The surface this antibody Fv covers on its target, a bacterial Immunity protein 63 domain-containing protein, is a patchwork of loops, strands and helices. Aromatic side chains lie among acidic and basic ones, so the site offers both hydrophobic packing and charge pairing. All the structures and binding outcomes described here come from computation, and none has been measured.

The target sequence is: MNREELKQKLEELNVYPGFYSLNGELLPDRIVLNHNYDKWEVFYFDERGNRDSEKTFSSENDACNYIYRYFIRQKGI

The starting Fv is: VH: EVQLVQSGAEVKKPGSSVKVSCKASGYTSTLLYLHWVRQAPGQGLEWIGEIDSYIGKTKYNQKFKDRATLTVDKSTSTAYMELSSLRSEDTAVYYCARRLGGPFSYGLAVWGQGTLVTVSS VL: DIQMTQSPSSVSASVGDRVTITCKASQSISNDLAWYQQKPGKSPKLLIYKGSNLESGVPSRFSDSGSGTDFTLTISSLQPEDFATYFCQQWYDYTLTFGGGTKVEIK

Predicted complex (target, then binder):
């Protein structure tokens, strides 16, 4: 799964777009997906500017699947 | 720790406009997902809209889309709701509120004290 | 728009009674529901969000059940301070829609 496919899947789950930033942009109160050299970082960026619950992946596919499963759990599916 | 303090009660004539303020105390990003909700006397709650102050994006209830304007002044941590072309049925208490932090819900955990707007001739 | 139909519109009950309030959505909203308590002259107070998460300081006698379209708020043993109006609220479609409210009166 790439970022375009992830975006489509999150829209199908009716996840509010304000809950995520898939382009690395550091927006508060969102799950952020960032591509940093050869790594894919996933974290919650809080209102104080802290990165919380950070995970690092070697591929876009693994990072995107992590985010998708994260929101599935939050939706109670 | 986060508080939302609204401007005082207002009496308006039909056809005029009102601008209600909502000032946040504490962390400046507390206005990030600020909502406006009103309640007519003896009635239920009605959502007017929301503003995301970081990206400047607003969303309105279609009922209010043509008459309501939501803005934020980040320098003063103050949000505004302006409602134009007032009618008697716009008489209500107007609340600002914000959701819990984190991407999990739209439960409105922090509410302002409310601002009574009375529209009468 | 997603409509929220709340029932009953009012209930009269005694201290110690079990009180049940229902909310029905016009379509599935998954678990995207919150419950509020409002006392006269006061702002609404968040009780429960996203199905079963009690807001801080909310007594454990308040509980929620349901998913999809049918949701229930239960007060297991009514107390004098529970006299209030209760609202449900959905957020599934990126808008907020409230139920019409249920006024709980203590006999």
């Amino acid at each position: 799964m790439n970022r375009e496919e992830l975006k489509q899947k999150l829209e199908e789950l009716n996840v509010y777009p304000g809950f995520y930033s898939l382009n690395g942009e550091l927006l508060p109160d969102r799950i952020v997906l960032n591509h940093n050299y050869d790594k894919w970082e996933v974290f919650y960026f809080d209102e104080r500017g802290n990165r919380d619950s950070e995970k690092t992946f070697s591929s876009e596919n693994d990072a995107c699947n992590y985010i998708y499963r994260y929101f599935i759990r939050q939706k109670g599916i | 720790e986060v508080q939302l303090v609204q401007s005082g009660a207002e009496v308006k004539k039909p056809g005029s406009s009102v601008k209600v303020s909502c000032k946040a105390s504490g962390y400046t990003s507390t206005l990030l997902y600020l909502h406006w909700v009103r309640q007519a006397p003896g009635q239920g709650l009605e959502w007017i809209g929301e503003i995301d102050s970081y990206i400047g994006k607003t969303k309105y209830n279609q009922k209010f889309k043509d008459r309501a304007t939501l803005t934020v002044d980040k320098s003063t941590s103050t949000a505004y709701m302006e409602l134009s072309s007032l009618r008697s049925e716009d008489t209500a208490v107007y609340y600002c509120a914000r959701r819990l932090g984190g991407p999990f819900s739209y439960g409105l955990a922090v509410w302002g004290q409310g601002t009574l707007v009375t529209v009468s001739s | 728009d997603i409509q929220m139909t709340q029932s009953p519109s009012s209930v009269s009950a005694s201290v110690g009674d079990r009180v049940t309030i229902t909310c029905k959505a016009s379509q599935s909203i998954s678990n995207d529901l919150a419950w509020y308590q409002q006392k006269p002259g006061k702002s609404p107070k968040l009780l429960i969000y996203k199905g079963s998460n009690l807001e801080s300081g909310v007594p454990s006698r308040f509980s929620d059940s349901g998913s999809g379209t049918d949701f229930t708020l239960t007060i297991s043993s009514l107390q004098p301070e529970d006299f209030a109006t209760y609202f449900c609220q959905q957020w599934y479609d990126y808008t907020l829609t409230f139920g019409g409210g249920t006024k709980v009166e203590i006999k």

Binder residues carry H: for the heavy chain or L: for the light chain, and target residues have no prefix. Numbering runs sequentially along each chain and follows no antibody scheme. Each variant is compared with the template, the best design so far, which is initially the starting Fv.

H:Tyr54Arg is predicted to weaken binding greatly. The CDR-H2 tyrosine rests against Pro28, whereas the arginine variant cannot be placed reliably on the target. Aromatic rings pack well against proline, and a flexible cation is probably a poor substitute, especially near Arg30.

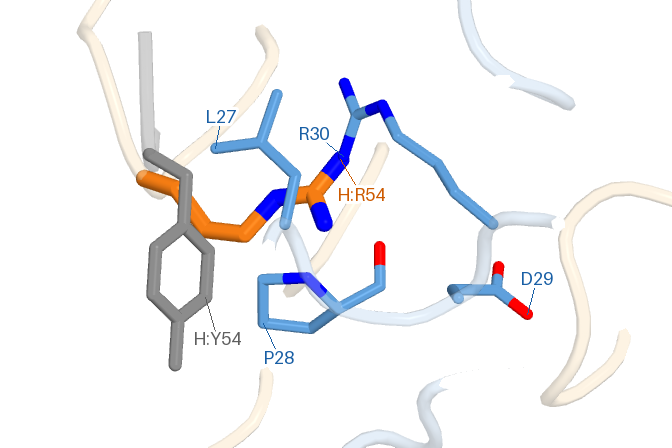
H:Tyr54Arg is laid onto the template's pose, with the old side chain gray, the new one orange, and target residues Leu27, Pro28, Asp29 and Arg30 blue. In every panel, a dashed line is a polar contact in that particular model; some don't hold up in repeat predictions, and the text doesn't count them.

H:Gly101Tyr is expected to reduce affinity. This CDR-H3 glycine only grazes Asp29 and Tyr44, and with tyrosine there, no dependable binding mode emerges. Sparse contact need not mean there is room for a ring.

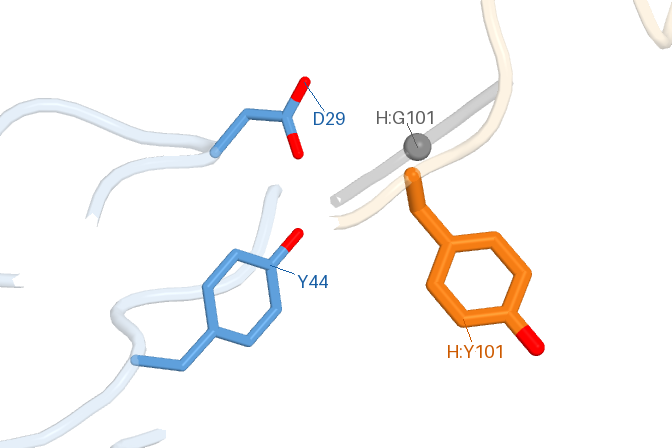
H:Gly101Tyr is shown beside Asp29 and Tyr44.

H:Phe104Arg leaves predicted binding about the same, and the template stays. The CDR-H3 phenylalanine lies against Tyr70 and Gln74, while arginine finds no lasting partner. H:Arg99 loses Phe19 and Asp29, and H:Gly102 its bond to Asp29, but H:Ser105 now meets Phe19 and L:Trp91 meets Tyr16, which may compensate.

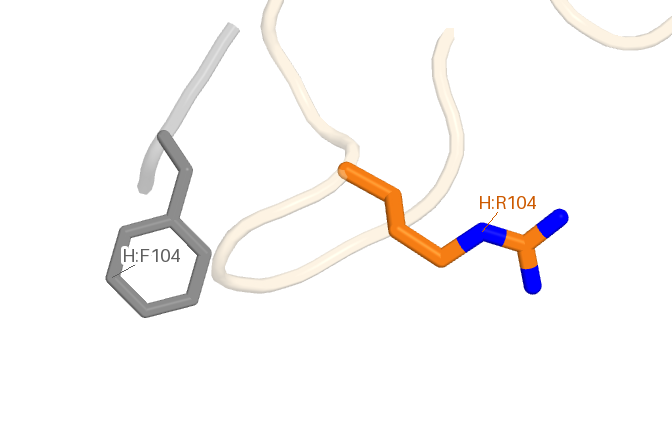
H:Phe104Arg is shown with the template laid onto the variant's pose.

L:Lys50Thr is expected to hurt badly. The CDR-L2 lysine packs against Lys75, and the threonine variant has no convincing placement. Despite their like charges, the lysines may benefit from contact between their long aliphatic stems, which threonine would be too short to keep.

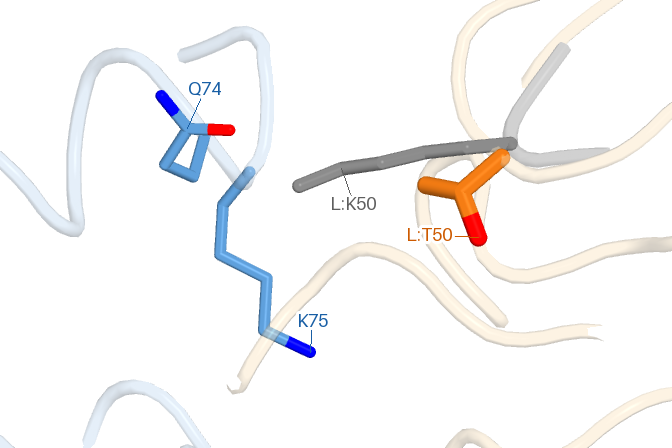
L:Lys50Thr is overlaid on the template's pose near Gln74 and Lys75.

H:Ser29Arg is predicted to strengthen binding, and this variant becomes the template. The CDR-H1 serine hydrogen-bonds to the Glu47 backbone, yet arginine makes no persistent contact. Elsewhere, the H:Pro103 backbone gains a hydrogen bond to Gln74 and the L:Tyr92 backbone loses one to Asn14. These contacts do not readily explain the gain.

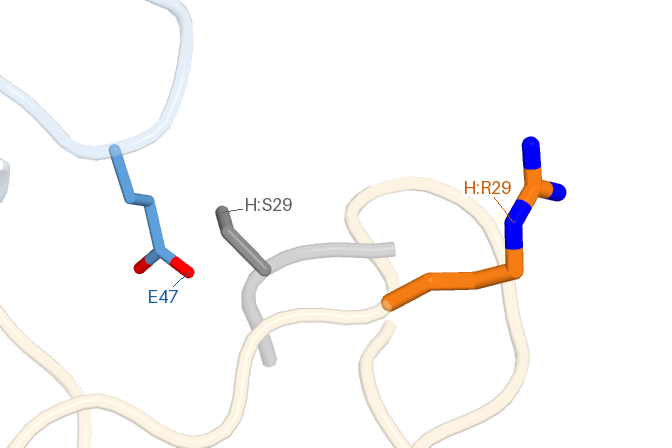
H:Ser29Arg appears next to Glu47.

With L:Asp32Asn, affinity is expected to fall. The CDR-L1 aspartate forms a salt bridge with Lys75, whereas asparagine merely brushes Gln74 and Lys75. CDR-H3 also loses hydrogen bonds to Asp29 and Gln74, despite new packing elsewhere on Phe71 and Lys75. Since the side chain's size hardly changes, the missing charge is the likely cause.

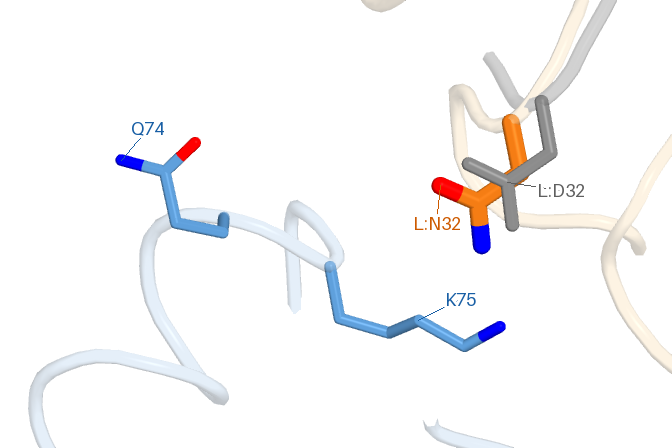
L:Asp32Asn is drawn with Gln74 and Lys75.

H:Gly101Ala is predicted to weaken binding sharply. Glycine lightly touches Asp29, Tyr44 and Glu47 in this template, and adding just a methyl group leaves the complex uncertain. The loop may need a backbone conformation, or a closeness of approach, that only glycine allows.

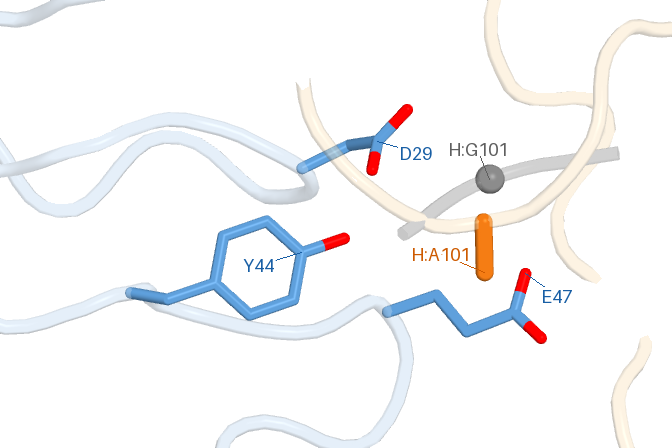
H:Gly101Ala is shown among Asp29, Tyr44 and Glu47.

H:Gly101Tyr, now on the template carrying H:Arg29, is expected to hurt severely. The glancing contacts of glycine again give way to an unreliable pose, so the CDR-H1 edit does not seem to have made room here.

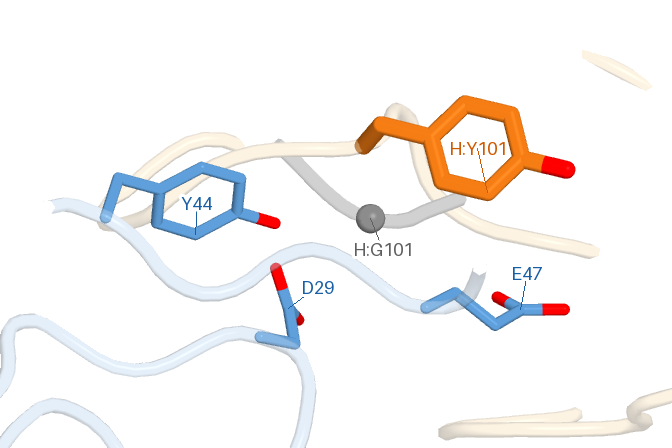
H:Gly101Tyr appears with Asp29, Tyr44 and Glu47.

For H:Pro103Phe, the prediction is weaker binding. Proline sits against Tyr44 and bonds to Gln74 through its backbone, while phenylalanine only skims Gln74. H:Tyr33 gains hydrogen bonds to Gly18 and Arg30, but those from H:Thr30 to Glu47 and H:Tyr106 to Gln74 disappear. Proline's rigidity probably helps shape CDR-H3.

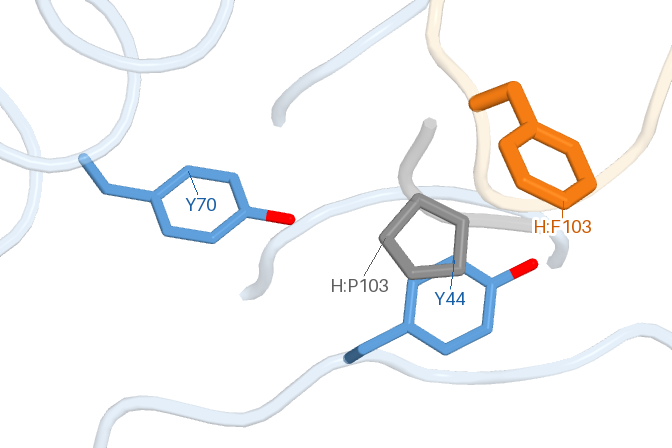
H:Pro103Phe is drawn beside Tyr44 and Tyr70.

H:Arg99Pro is expected to reduce affinity greatly. This CDR-H3 arginine both leans on Phe19 and forms a salt bridge with Asp29, and the proline variant yields no trustworthy complex. Proline has neither the reach nor the charge, and may also distort the loop.

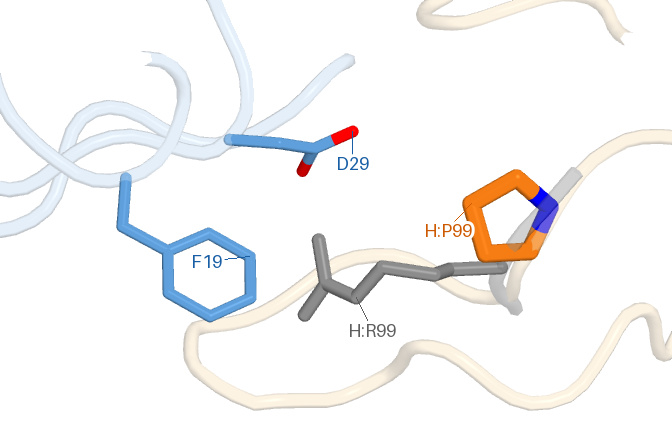
H:Arg99Pro is shown with Phe19 and Asp29.

H:Tyr106Ser brings a large predicted loss of binding. The tyrosine, also in CDR-H3, packs against Phe19 and Gln74 and hydrogen-bonds to the latter. With serine the binding mode is unresolved, presumably because its hydroxyl cannot span the same distance and the ring's packing surface is gone.

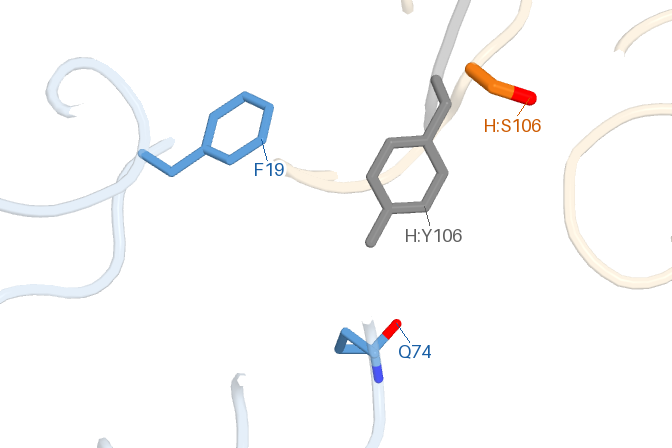
H:Tyr106Ser appears alongside Phe19 and Gln74.

H:His35Arg is expected to hurt a great deal. The histidine, at the end of CDR-H1, hydrogen-bonds to Tyr16, and the arginine variant cannot be positioned with confidence. A longer, charged side chain may crowd the space that receives Tyr16.

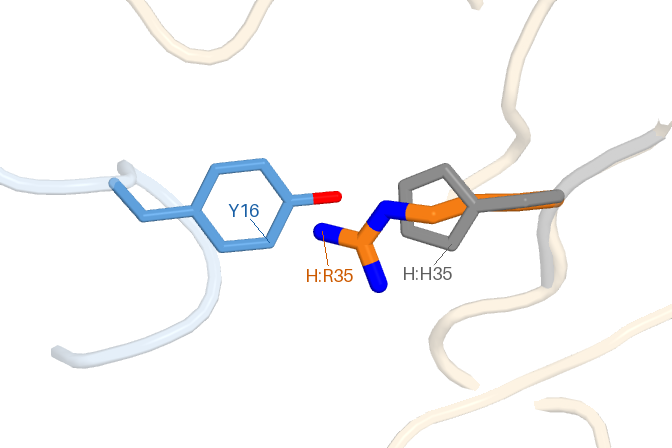
H:His35Arg is superimposed on the template's pose beside Tyr16.

H:Tyr27Asp is predicted to weaken binding. In CDR-H1, packing against Arg48 is exchanged for a salt bridge to it, while H:Glu50 loses packing on Tyr16 and CDR-H3 loses contacts with Gln74. A charge pair must pay for displacing water, and this one appears to be worth less than the ring.

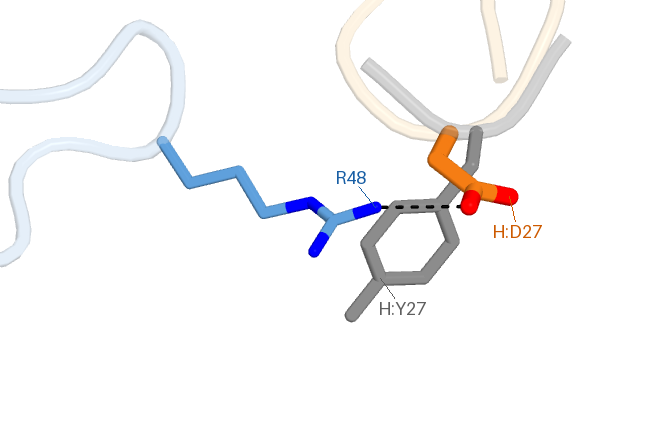
H:Tyr27Asp is shown near Arg48, with the template laid onto the variant's pose.

H:Tyr33Ile is expected to enhance affinity and is carried forward with H:Ser29Arg. Both side chains pack against Tyr16 and Gly18 from CDR-H1. Meanwhile L:Tyr94 gains a hydrogen bond to Lys75, giving up its bond to the Val15 backbone and its packing on Pro17. The compact isoleucine may fit more comfortably, though the contacts do not settle the reason.

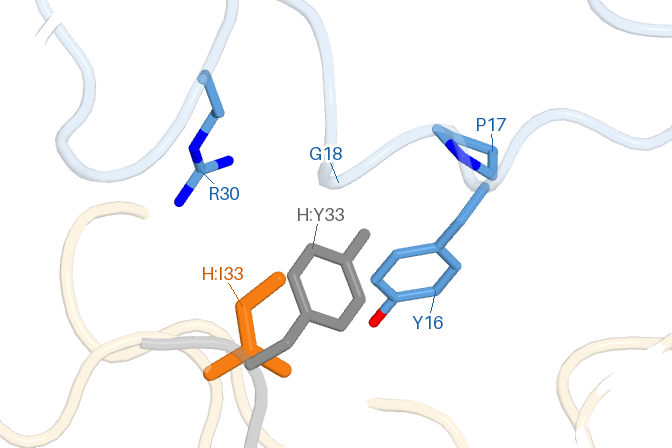
H:Tyr33Ile is drawn with Tyr16, Pro17, Gly18 and Arg30.

With H:Gly101Leu, binding is predicted to weaken drastically. Leucine turns glycine's light touch into packing on Asp29 and Glu47, and H:Tyr54 and H:Phe104 add contacts too. However, the hydrogen bonds from H:Thr30 to Glu47 and L:Tyr94 to Lys75 are lost. Covering carboxylates with hydrocarbon may be costly, but the alanine and tyrosine results suggest a more general need for glycine.

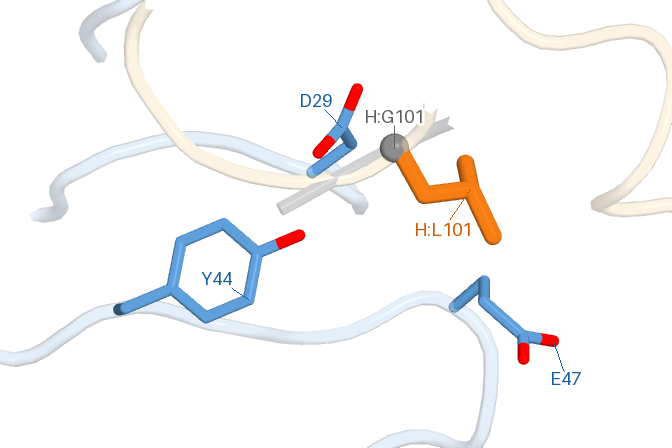
H:Gly101Leu is shown against Asp29, Tyr44 and Glu47.

H:Asp52Asn is expected to reduce affinity steeply. The CDR-H2 aspartate makes a salt bridge with Arg30, and its neutral counterpart leaves the Fv without a well-defined pose. As at L:Asp32, the charge seems to matter beyond the shape.

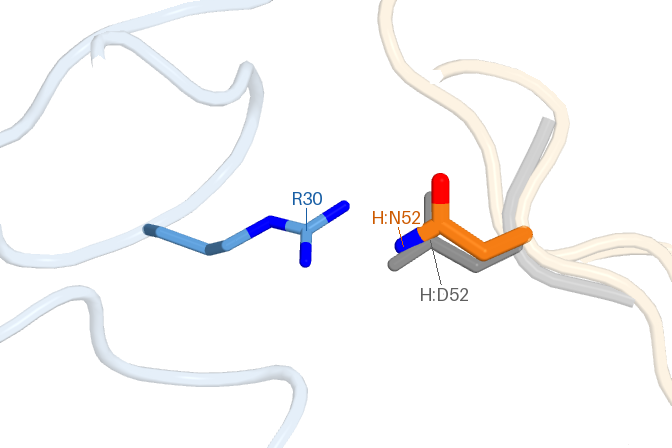
H:Asp52Asn is laid onto the template's pose next to Arg30.

L:Tyr94His is expected to help, and the edit joins the template. The CDR-L3 histidine keeps the hydrogen bond to the Asn14 backbone and the packing on Asn14 and Tyr16. It trades contact with Val15 for Pro17 and drops the bonds to Lys75 and the Tyr16 backbone. The smaller ring may sit better along this stretch, outweighing the lost bonds.

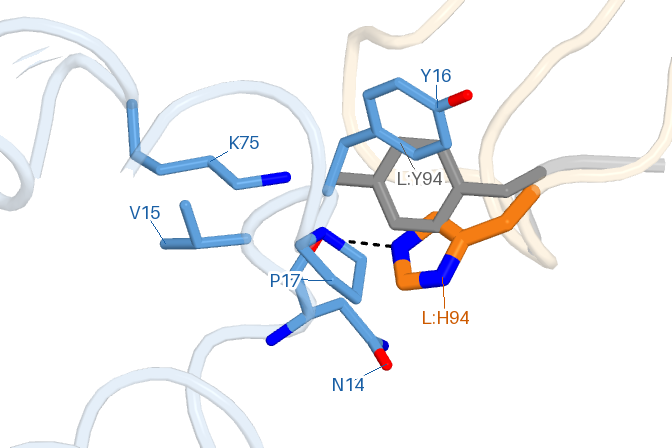
L:Tyr94His appears with Asn14, Val15, Tyr16, Pro17 and Lys75.

H:Leu32Tyr is predicted to weaken binding greatly. Tyrosine retains the CDR-H1 leucine's packing on Asp29 and adds hydrogen bonds to the Gly18 and Asp29 backbones, but the pose shifts and H:Ile33 loses Gly18. The bulkier ring probably makes its bonds at the expense of the wider fit.

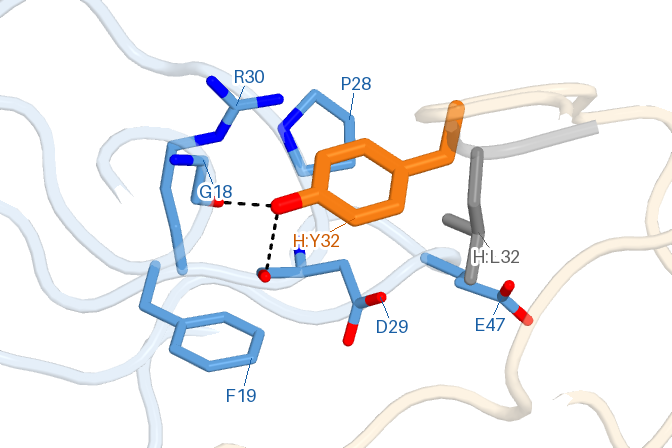
H:Leu32Tyr is shown among Gly18, Phe19, Pro28, Asp29, Arg30 and Glu47.

The best design overall is H:Ser29Arg + H:Tyr33Ile + L:Tyr94His. It is predicted to bind far better than the starting Fv, although confidence in its modelled interface is only moderate.

Its sequence is: VH: EVQLVQSGAEVKKPGSSVKVSCKASGYTRTLLILHWVRQAPGQGLEWIGEIDSYIGKTKYNQKFKDRATLTVDKSTSTAYMELSSLRSEDTAVYYCARRLGGPFSYGLAVWGQGTLVTVSS VL: DIQMTQSPSSVSASVGDRVTITCKASQSISNDLAWYQQKPGKSPKLLIYKGSNLESGVPSRFSDSGSGTDFTLTISSLQPEDFATYFCQQWYDHTLTFGGGTKVEIK

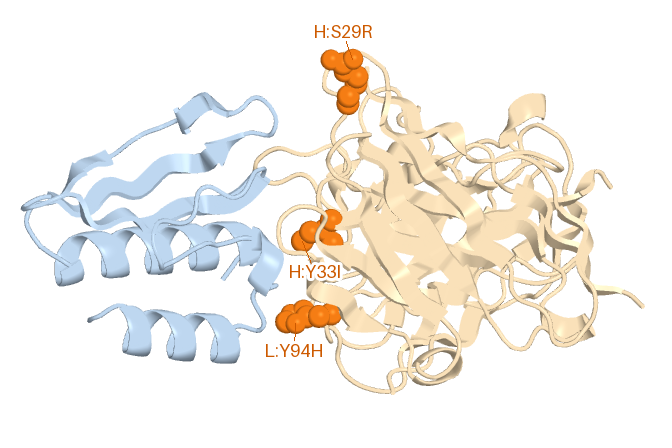
The final complex is shown with the target pale blue, the binder pale orange, and the side chains that differ from the start as orange spheres.

Against this target, the predictions favor a binder that keeps its charge pairs: carboxylates at H:52 for Arg30 and L:32 for Lys75, and arginine at H:99 for Asp29 and neighboring packing on Phe19. H:Arg98 also pairs with Glu47, though no edit tests it. They favor aromatic rings at H:27, H:54 and H:106, facing Arg48, Pro28 and Phe19 respectively, the long lysine at L:50, and glycine at H:101 with proline at H:103 in CDR-H3. Around Tyr16, moderately sized side chains fare best, with isoleucine at H:33 and histidine at H:35 and L:94. Arginine is preferred to serine at H:29 for no clear structural reason, and is tolerated at H:104.

The predictions argue against neutralizing the paired aspartates, exchanging the packing tyrosines at H:27, H:54 and H:106 for charged or small polar residues, and adding bulk at H:32, H:35 or H:101, even where a larger side chain offers new contacts.